Student: The target is a putative copper-binding protein from Actinomadura.

Target sequence: MAGAVLLAAGALLPVRTVDAAHASVSPSPHSTSPSHQSGSPSAQAKTVTATLTDNSMQLSTTTFMAGEYSFAVKNTGKSSHALAVSGPGISGTKQTKTLSPGSTADLKVTLKSGTYKLWSPTDNDQAQGLKKEITVSG

Starting nanobody: EVQLVESGGGVVQPGGSLRLSCVASRIIVSDYDMAWYRQTPGNQRDWLATIDTDGDLYYADSVKGRFTVSRDNAKNTVYLQMNSLRPEDTALYYCRDLSSDYWGQGTLVTVSS

Backbone model:
Amino acid sequence: MAGAVLLAAGALLPVRTVDAAHASVSPSPHSTSPSHQSGSPSAQAKTVTATLTDNSMQLSTTTFMAGEYSFAVKNTGKSSHALAVSGPGISGTKQTKTLSPGSTADLKVTLKSGTYKLWSPTDNDQAQGLKKEITVSG
Amino acid sequence: EVQLVESGGGVVQPGGSLRLSCVASRIIVSDYDMAWYRQTPGNQRDWLATIDTDGDLYYADSVKGRFTVSRDNAKNTVYLQMNSLRPEDTALYYCRDLSSDYWGQGTLVTVSS
Repeated sequence: MAGAVLLAAGALLPVRTVDAAHASVSPSPHSTSPSHQSGSPSAQAKTVTATLTDNSMQLSTTTFMAGEYSFAVKNTGKSSHALAVSGPGISGTKQTKTLSPGSTADLKVTLKSGTYKLWSPTDNDQAQGLKKEITVSG
Repeated sequence: EVQLVESGGGVVQPGGSLRLSCVASRIIVSDYDMAWYRQTPGNQRDWLATIDTDGDLYYADSVKGRFTVSRDNAKNTVYLQMNSLRPEDTALYYCRDLSSDYWGQGTLVTVSS
């Protein structure tokens, strides 16, 4: 193996730095500078997708550990739906507003270990199957 | 694993009646909210009726007064009594335990003159 070859290909070092001045660069490996937002929306909260159809609630994960969550709720049904959550550490119920077909909302909750009920409180949605029970460990 | 077997479908004339059955294994039907749905080709499943663990009954507007959901705990079976059937009731009918995402094969109801 020609180290020279590697030198040509593998010695990707500073020699051309001034070169190319790549100094202003670093920023870009994963971002053009400004791409960084002040509040990474999910930096501390895990995102779970909750898809509401007219007969089901589909969650992107069934495994929950205690922590902060953001439920990204999308109504893909033909009727209005909403997401409500109750369980340990939630006083009463925390919920989105009613979502018309195609609408989305975020619901941020802190989950402690224990059992939570998730449902759509609109009309007879629970009777139609828009409910889940989750267990949070941790 | 939960298994629900729907039966009782068939061909019937408009205005007729059918009783559908849903026999459950590995669950006791009185311990769960149990529901009936139907599906026509190219469409999502539509909810029809639910009997909850307290025995309360819920119906879609499209079937109120014509369909009745009930259960027989001794037979571990949920029923859908369908009266005054119309051509638009032609569909594949499913029962479901609402704690589960399981869908069985369904039973076909055809209403035609």

Tutor: None of these binders has been made or assayed, so every structure and outcome is a prediction.

Student: Numbering each chain sequentially, the first round is Ser100Asn in the binder's CDR3, where the serine has no lasting contact with the target. What happens?

Tutor: It is predicted to be tolerated, with no real change, so the starting design remains the parent. Asn100 makes no lasting contact either, which may explain the indifference, although a few contacts shift elsewhere.

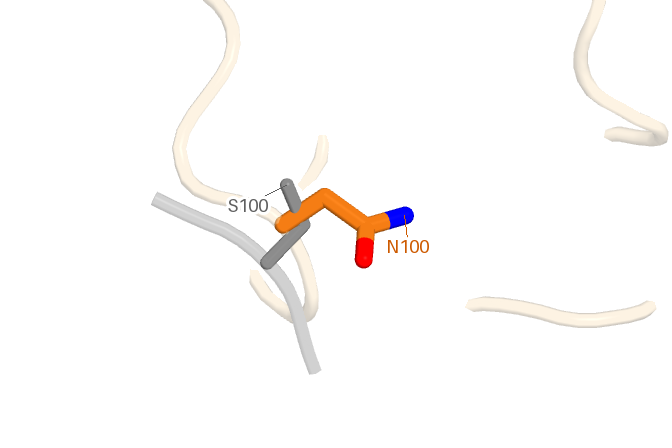
Ser100Asn, with no target residue near enough to draw; close-ups show the old side chain in gray, the new in orange and target residues in blue. Here and below, any dashes link polar atoms that lie close in one sampled model; some don't hold up in repeat predictions, and the text doesn't count them.

Student: Next is Ala35Tyr + Arg96Met + Leu98Tyr. Ala35 grazes target Ala127, Arg96 hydrogen-bonds to the backbone of target Asn55, and Leu98 rests against target Ala127, Gly129 and Lys131.

Tutor: The combination is predicted to be severely damaging and is dropped. No reliable binding arrangement emerges. Two added rings may crowd the interface, and methionine cannot donate arginine's hydrogen bond, but no single replacement can be blamed.

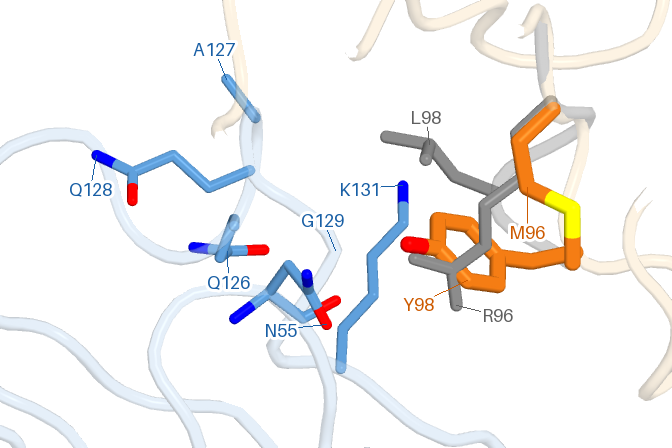
Leu98Tyr + Arg96Met overlaid on the parent's pose, with target Asn55, Ala127, Gly129 and Lys131.

Student: What about Ser99Asn? This CDR3 serine has no steady partner on the target.

Tutor: The prediction is that it is tolerated, about level with the parent, which stays. Asn99 also finds no steady partner, so exchanging these small polar side chains probably matters little.

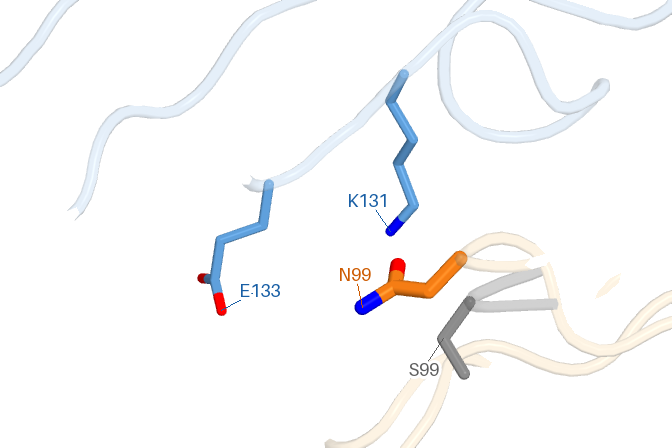
Ser99Asn with target Lys131 and Glu133.

Student: Now Asp33Gly + Leu98Pro + Asp101Tyr. The binder's Asp33 and Asp101 form salt bridges with target Lys131 and Lys132 respectively, and Leu98 covers target Ala127, Gly129 and Lys131.

Tutor: Together they are predicted to be very damaging, and the parent stands. The binder cannot be placed with confidence. Two negative charges facing lysines disappear, while glycine and proline may reshape the loops; any of these could contribute.

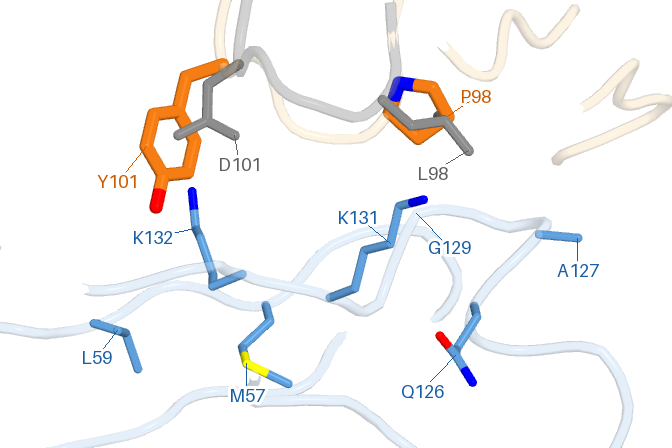
Leu98Pro + Asp101Tyr overlaid on the parent's pose, with target residues including Ala127, Gly129, Lys131 and Lys132.

Student: And Asp33Glu + Ala35Glu + Tyr58Trp? Asp33 pairs with target Lys131, while target Ala127 is brushed by Ala35 and pressed by Tyr58 of CDR2.

Tutor: This set is predicted to be strongly damaging and is discarded. There is no trustworthy structure to inspect. Glutamate at 35 might bury a charge in a tight space, but the longer acid at 33 or the larger ring at 58 could also be responsible.

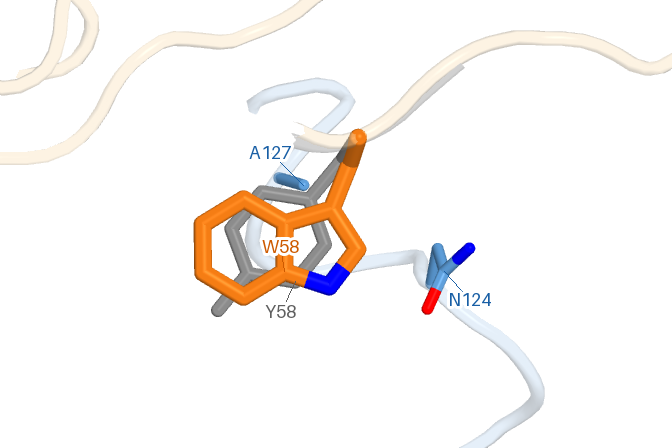
Tyr58Trp overlaid on the parent's pose, with target Asn124 and Ala127.

Student: What does Asp101Trp do alone? It replaces the binder's salt-bridge partner for target Lys132.

Tutor: It is predicted to be highly damaging, so Asp101 stays. With no dependable model of the complex, the cause is uncertain. Losing the charge may matter, or the bulky ring may disturb CDR3.

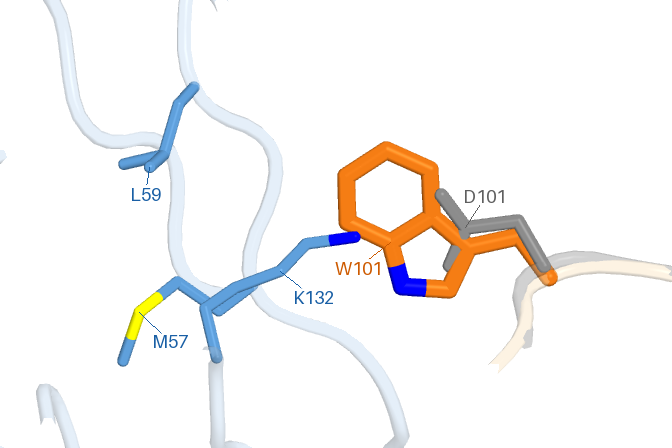
Asp101Trp overlaid on the parent's pose, with target Met57, Leu59 and Lys132.

Student: Then Ala35Val, in CDR1, where the alanine only just reaches target Ala127?

Tutor: Valine is predicted to be damaging and is not kept. The binding arrangement becomes uncertain, but a plausible reading is that this spot has room for a methyl group and little more.

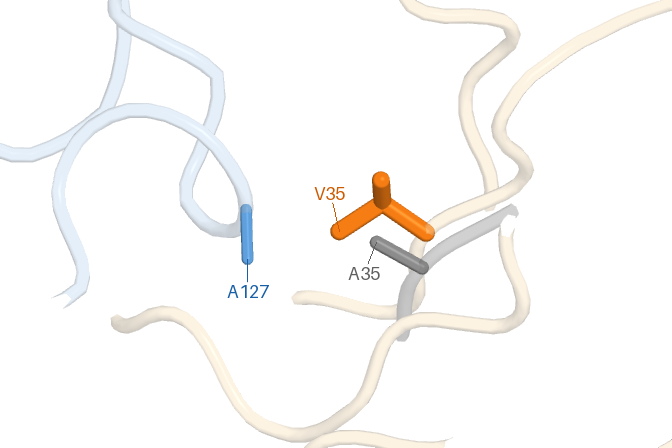
Ala35Val with target Ala127.

Student: Also in CDR1 is Tyr32Ser. The tyrosine makes no consistent contact with the target.

Tutor: This replacement is predicted to be advantageous, and the variant becomes the parent. Ser32 makes no consistent contact either. Elsewhere, binder Trp47 now leans on target Asn124, and Arg96 adds a hydrogen bond to the backbone of target Gln128. Leu98 loses its packing against target Ala127 and Lys131, and Asp101 its bridge to target Lys132. Removing the ring may let the binder settle differently, though no direct contact explains the gain.

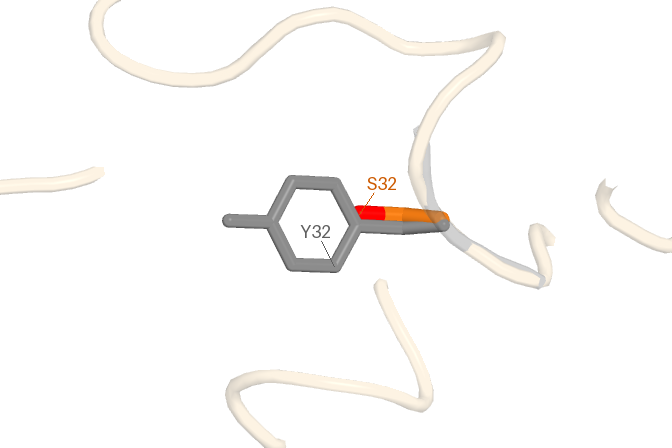
Tyr32Ser, with the earlier binder overlaid on the new pose and no target residue near enough to draw.

Student: On that parent comes Tyr58Thr. The tyrosine lies against target Ala127.

Tutor: Threonine is predicted to be advantageous and is carried forward with Ser32. It keeps the contact with target Ala127 and adds one with Asn124. A short, branched side chain seems to fit beside this small target helix better than a large ring.

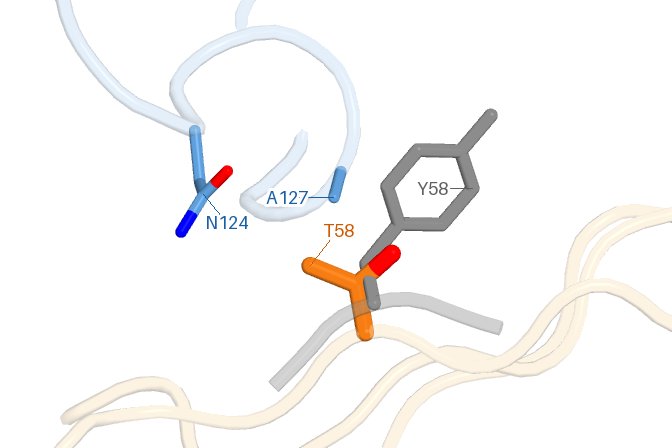
Tyr58Thr with target Asn124 and Ala127.

Student: How does Leu98Ile fare? In this parent, the leucine sits against target Gly129 and, once again, Lys131.

Tutor: It is predicted to be damaging, leaving the parent unchanged. Ile98 meets target Gln128 instead, and two framework hydrogen bonds vanish: binder Gln44 to target Asp54, and the backbone of binder Arg45 to target Asn55. Branching closer to the backbone may nudge the binder out of position in this sequence.

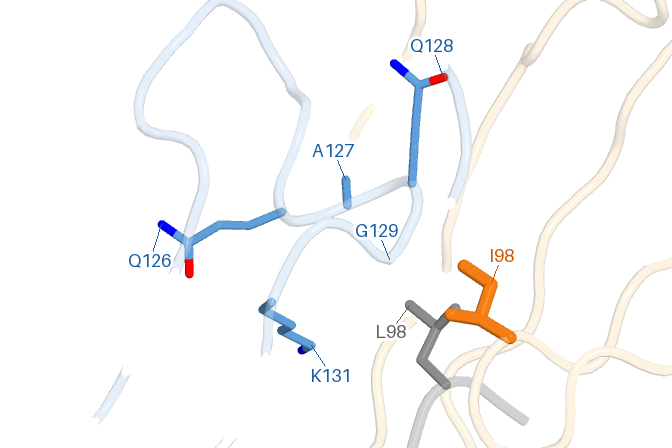
Leu98Ile with target Gln126 through Gly129 and Lys131.

Student: The next round is Asp56Lys + Leu98Ile + Ser99Asn. The binder's Asp56 and Ser99 have no stable target contacts, and Leu98 touches target Gly129 and Lys131.

Tutor: The trio is predicted to be advantageous, and all three enter the parent. Here Ile98 keeps the packing against target Gly129 and Lys131, Asn99 skims that lysine, and Lys56 has no stable contact. Alone, Leu98Ile is damaging and Ser99Asn neutral on an earlier parent, so context seems to matter. Asn99 may help seat the loop, or the charge reversal at 56 may act indirectly, but the credit cannot be divided.

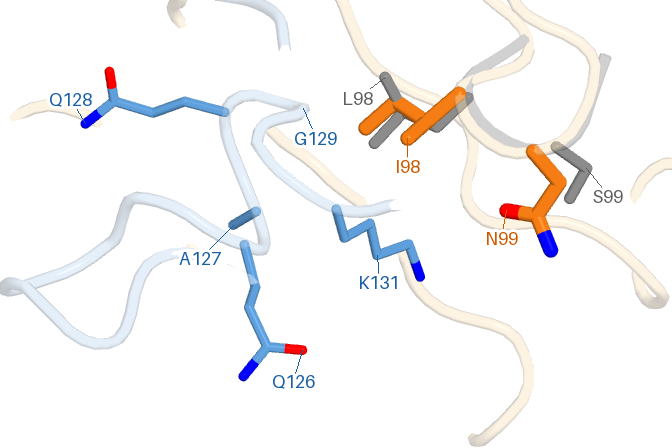
Leu98Ile + Ser99Asn with target Gln126 through Gly129 and Lys131.

Student: What about Ala35Ile? The alanine still lightly touches target Ala127.

Tutor: The predicted effect is severely damaging, and alanine stays. Ile35 only grazes target Ala127, Gln128 and Gly129. Binder Gln44 and Thr58 lose their packing against target Asp54 and Asn124, while Arg96 loses its bond to target Gln128 and nears the like charge of target Lys132. A new hydrogen bond from Tyr37 to the backbone of target Asn55 and a restored Asp101 bridge to target Lys132 do not compensate. As with valine, extra bulk probably disturbs the fit.

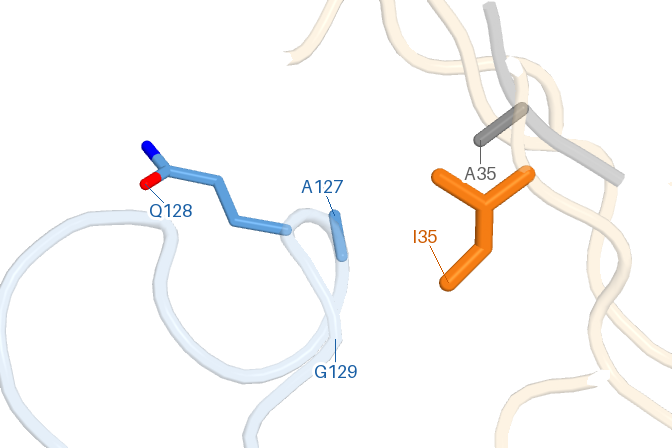
Ala35Ile with target Ala127, Gln128 and Gly129.

Student: Now Ile98Lys, where the isoleucine rests on target Gly129 and Lys131.

Tutor: Lysine is predicted to be very damaging and is rejected. No convincing complex is modelled. It may be that a positive charge beside target Lys131 is repelled, and that a flexible chain packs less snugly.

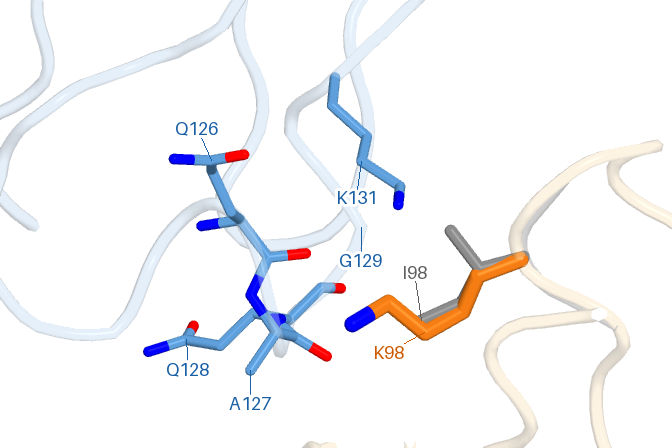
Ile98Lys overlaid on the parent's pose, with target Gln126 through Gly129 and Lys131.

Student: And Asp33Ala? The aspartate forms a salt bridge with target Lys131.

Tutor: That is predicted to be strongly damaging, so the parent keeps Asp33. Alanine has no lasting target contact, and packing is also lost between binder Ile98 and target Lys131 and between binder Gln44 and target Asp54. The salt bridge likely serves as an anchor, perhaps also holding the lysine against Ile98.

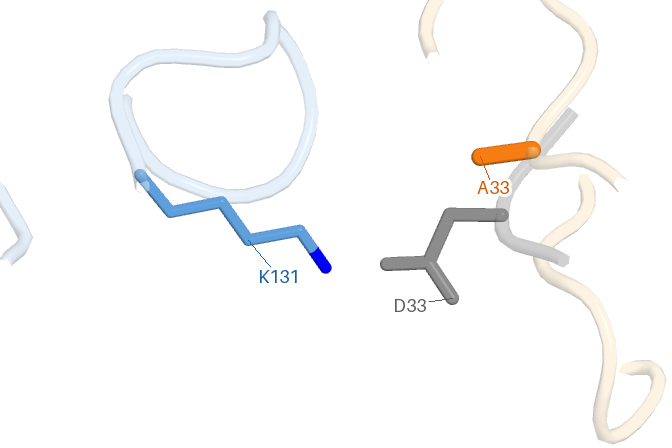
Asp33Ala with target Lys131.

Student: Next is Asp101Lys. In the current parent, this aspartate has no steady contact with the target.

Tutor: Reversing the charge is predicted to be highly damaging, and it is not adopted. Lys101 has no steady contact either. Binder Trp103 gains packing against target Asn55, but Gln44 loses both its hydrogen bond and its packing with target Asp54. Direct contacts at 101 do not explain this. Since tryptophan also does badly, aspartate may support the shape of CDR3 or the local charge balance.

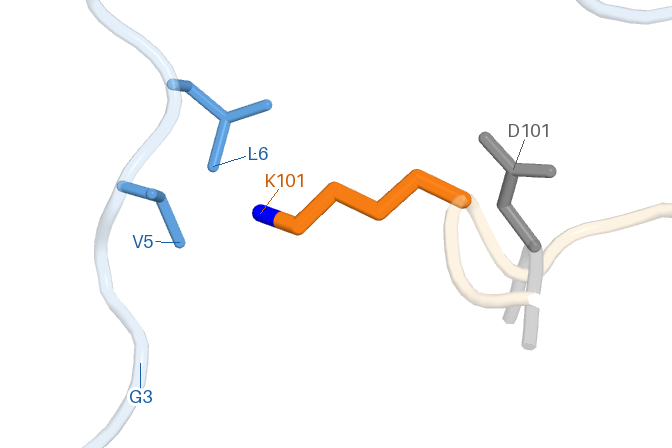
Asp101Lys, with the earlier binder overlaid on the new pose, and target Gly3, Val5 and Leu6.

Student: What happens with Ile98Val? The isoleucine contacts target Gly129 and Lys131.

Tutor: Although just one carbon goes, the replacement is predicted to be severely damaging, and Ile98 stays. Valine merely brushes target Ala127, Gln128 and Gly129. Binder Gln44 loses its packing against target Asp54, and binder Arg45 and Trp47 lose their hydrogen bonds to target Asn55 and Ala127. Valine is probably too short to fill this space.

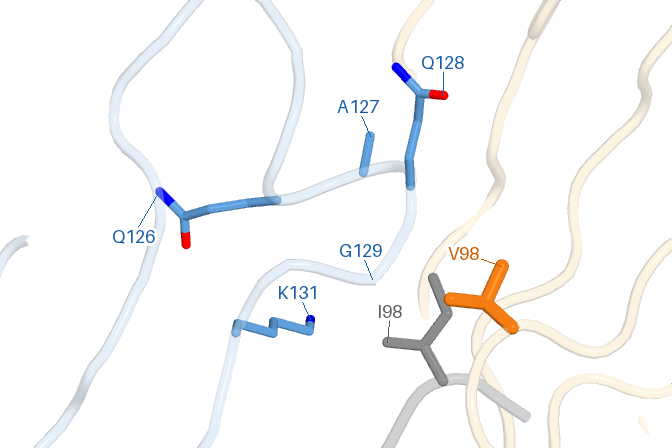
Ile98Val with target Gln126 through Gly129 and Lys131.

Student: Which design is best overall?

Tutor: The one carrying Tyr32Ser + Asp56Lys + Tyr58Thr + Leu98Ile + Ser99Asn. It is predicted to be far better than the start, with moderate confidence in its modelled interface.

Final nanobody: EVQLVESGGGVVQPGGSLRLSCVASRIIVSDSDMAWYRQTPGNQRDWLATIDTDGKLTYADSVKGRFTVSRDNAKNTVYLQMNSLRPEDTALYYCRDINSDYWGQGTLVTVSS

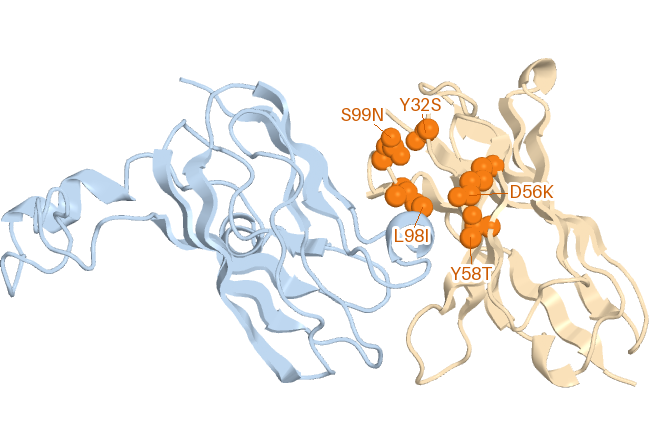
The final complex, with the target pale blue, the binder pale orange and side chains that differ from the start as orange spheres.

Student: So what does this target want from a binder?

Tutor: The predictions favor a close fit around the target's short helix at Gln126 to Gln128 and its loop at Asp54 and Asn55, with many hydrogen bonds going to the target's backbone. Binder Trp47 and Thr50 bond to and pack against target Ala127, Tyr37 bonds to target Gln128, and Arg96 links target Asn55 and Gln128. Framework Gln44 and Arg45 hold the target loop. None of these is varied alone, so their importance is inferred from contacts.

Among the binder positions explored, the predictions favor aspartate at 33 facing target Lys131, tiny alanine at 35, compact threonine at 58 and serine over tyrosine at 32. Position 98 does best with a hydrophobic side chain that reaches target Gly129 and Lys131: leucine, or isoleucine alongside Lys56 and Asn99. They disfavor added bulk at 35, a shorter or positive side chain at 98, and giving up the aspartate at 33 or 101, even when Asp101 has no steady partner on the target.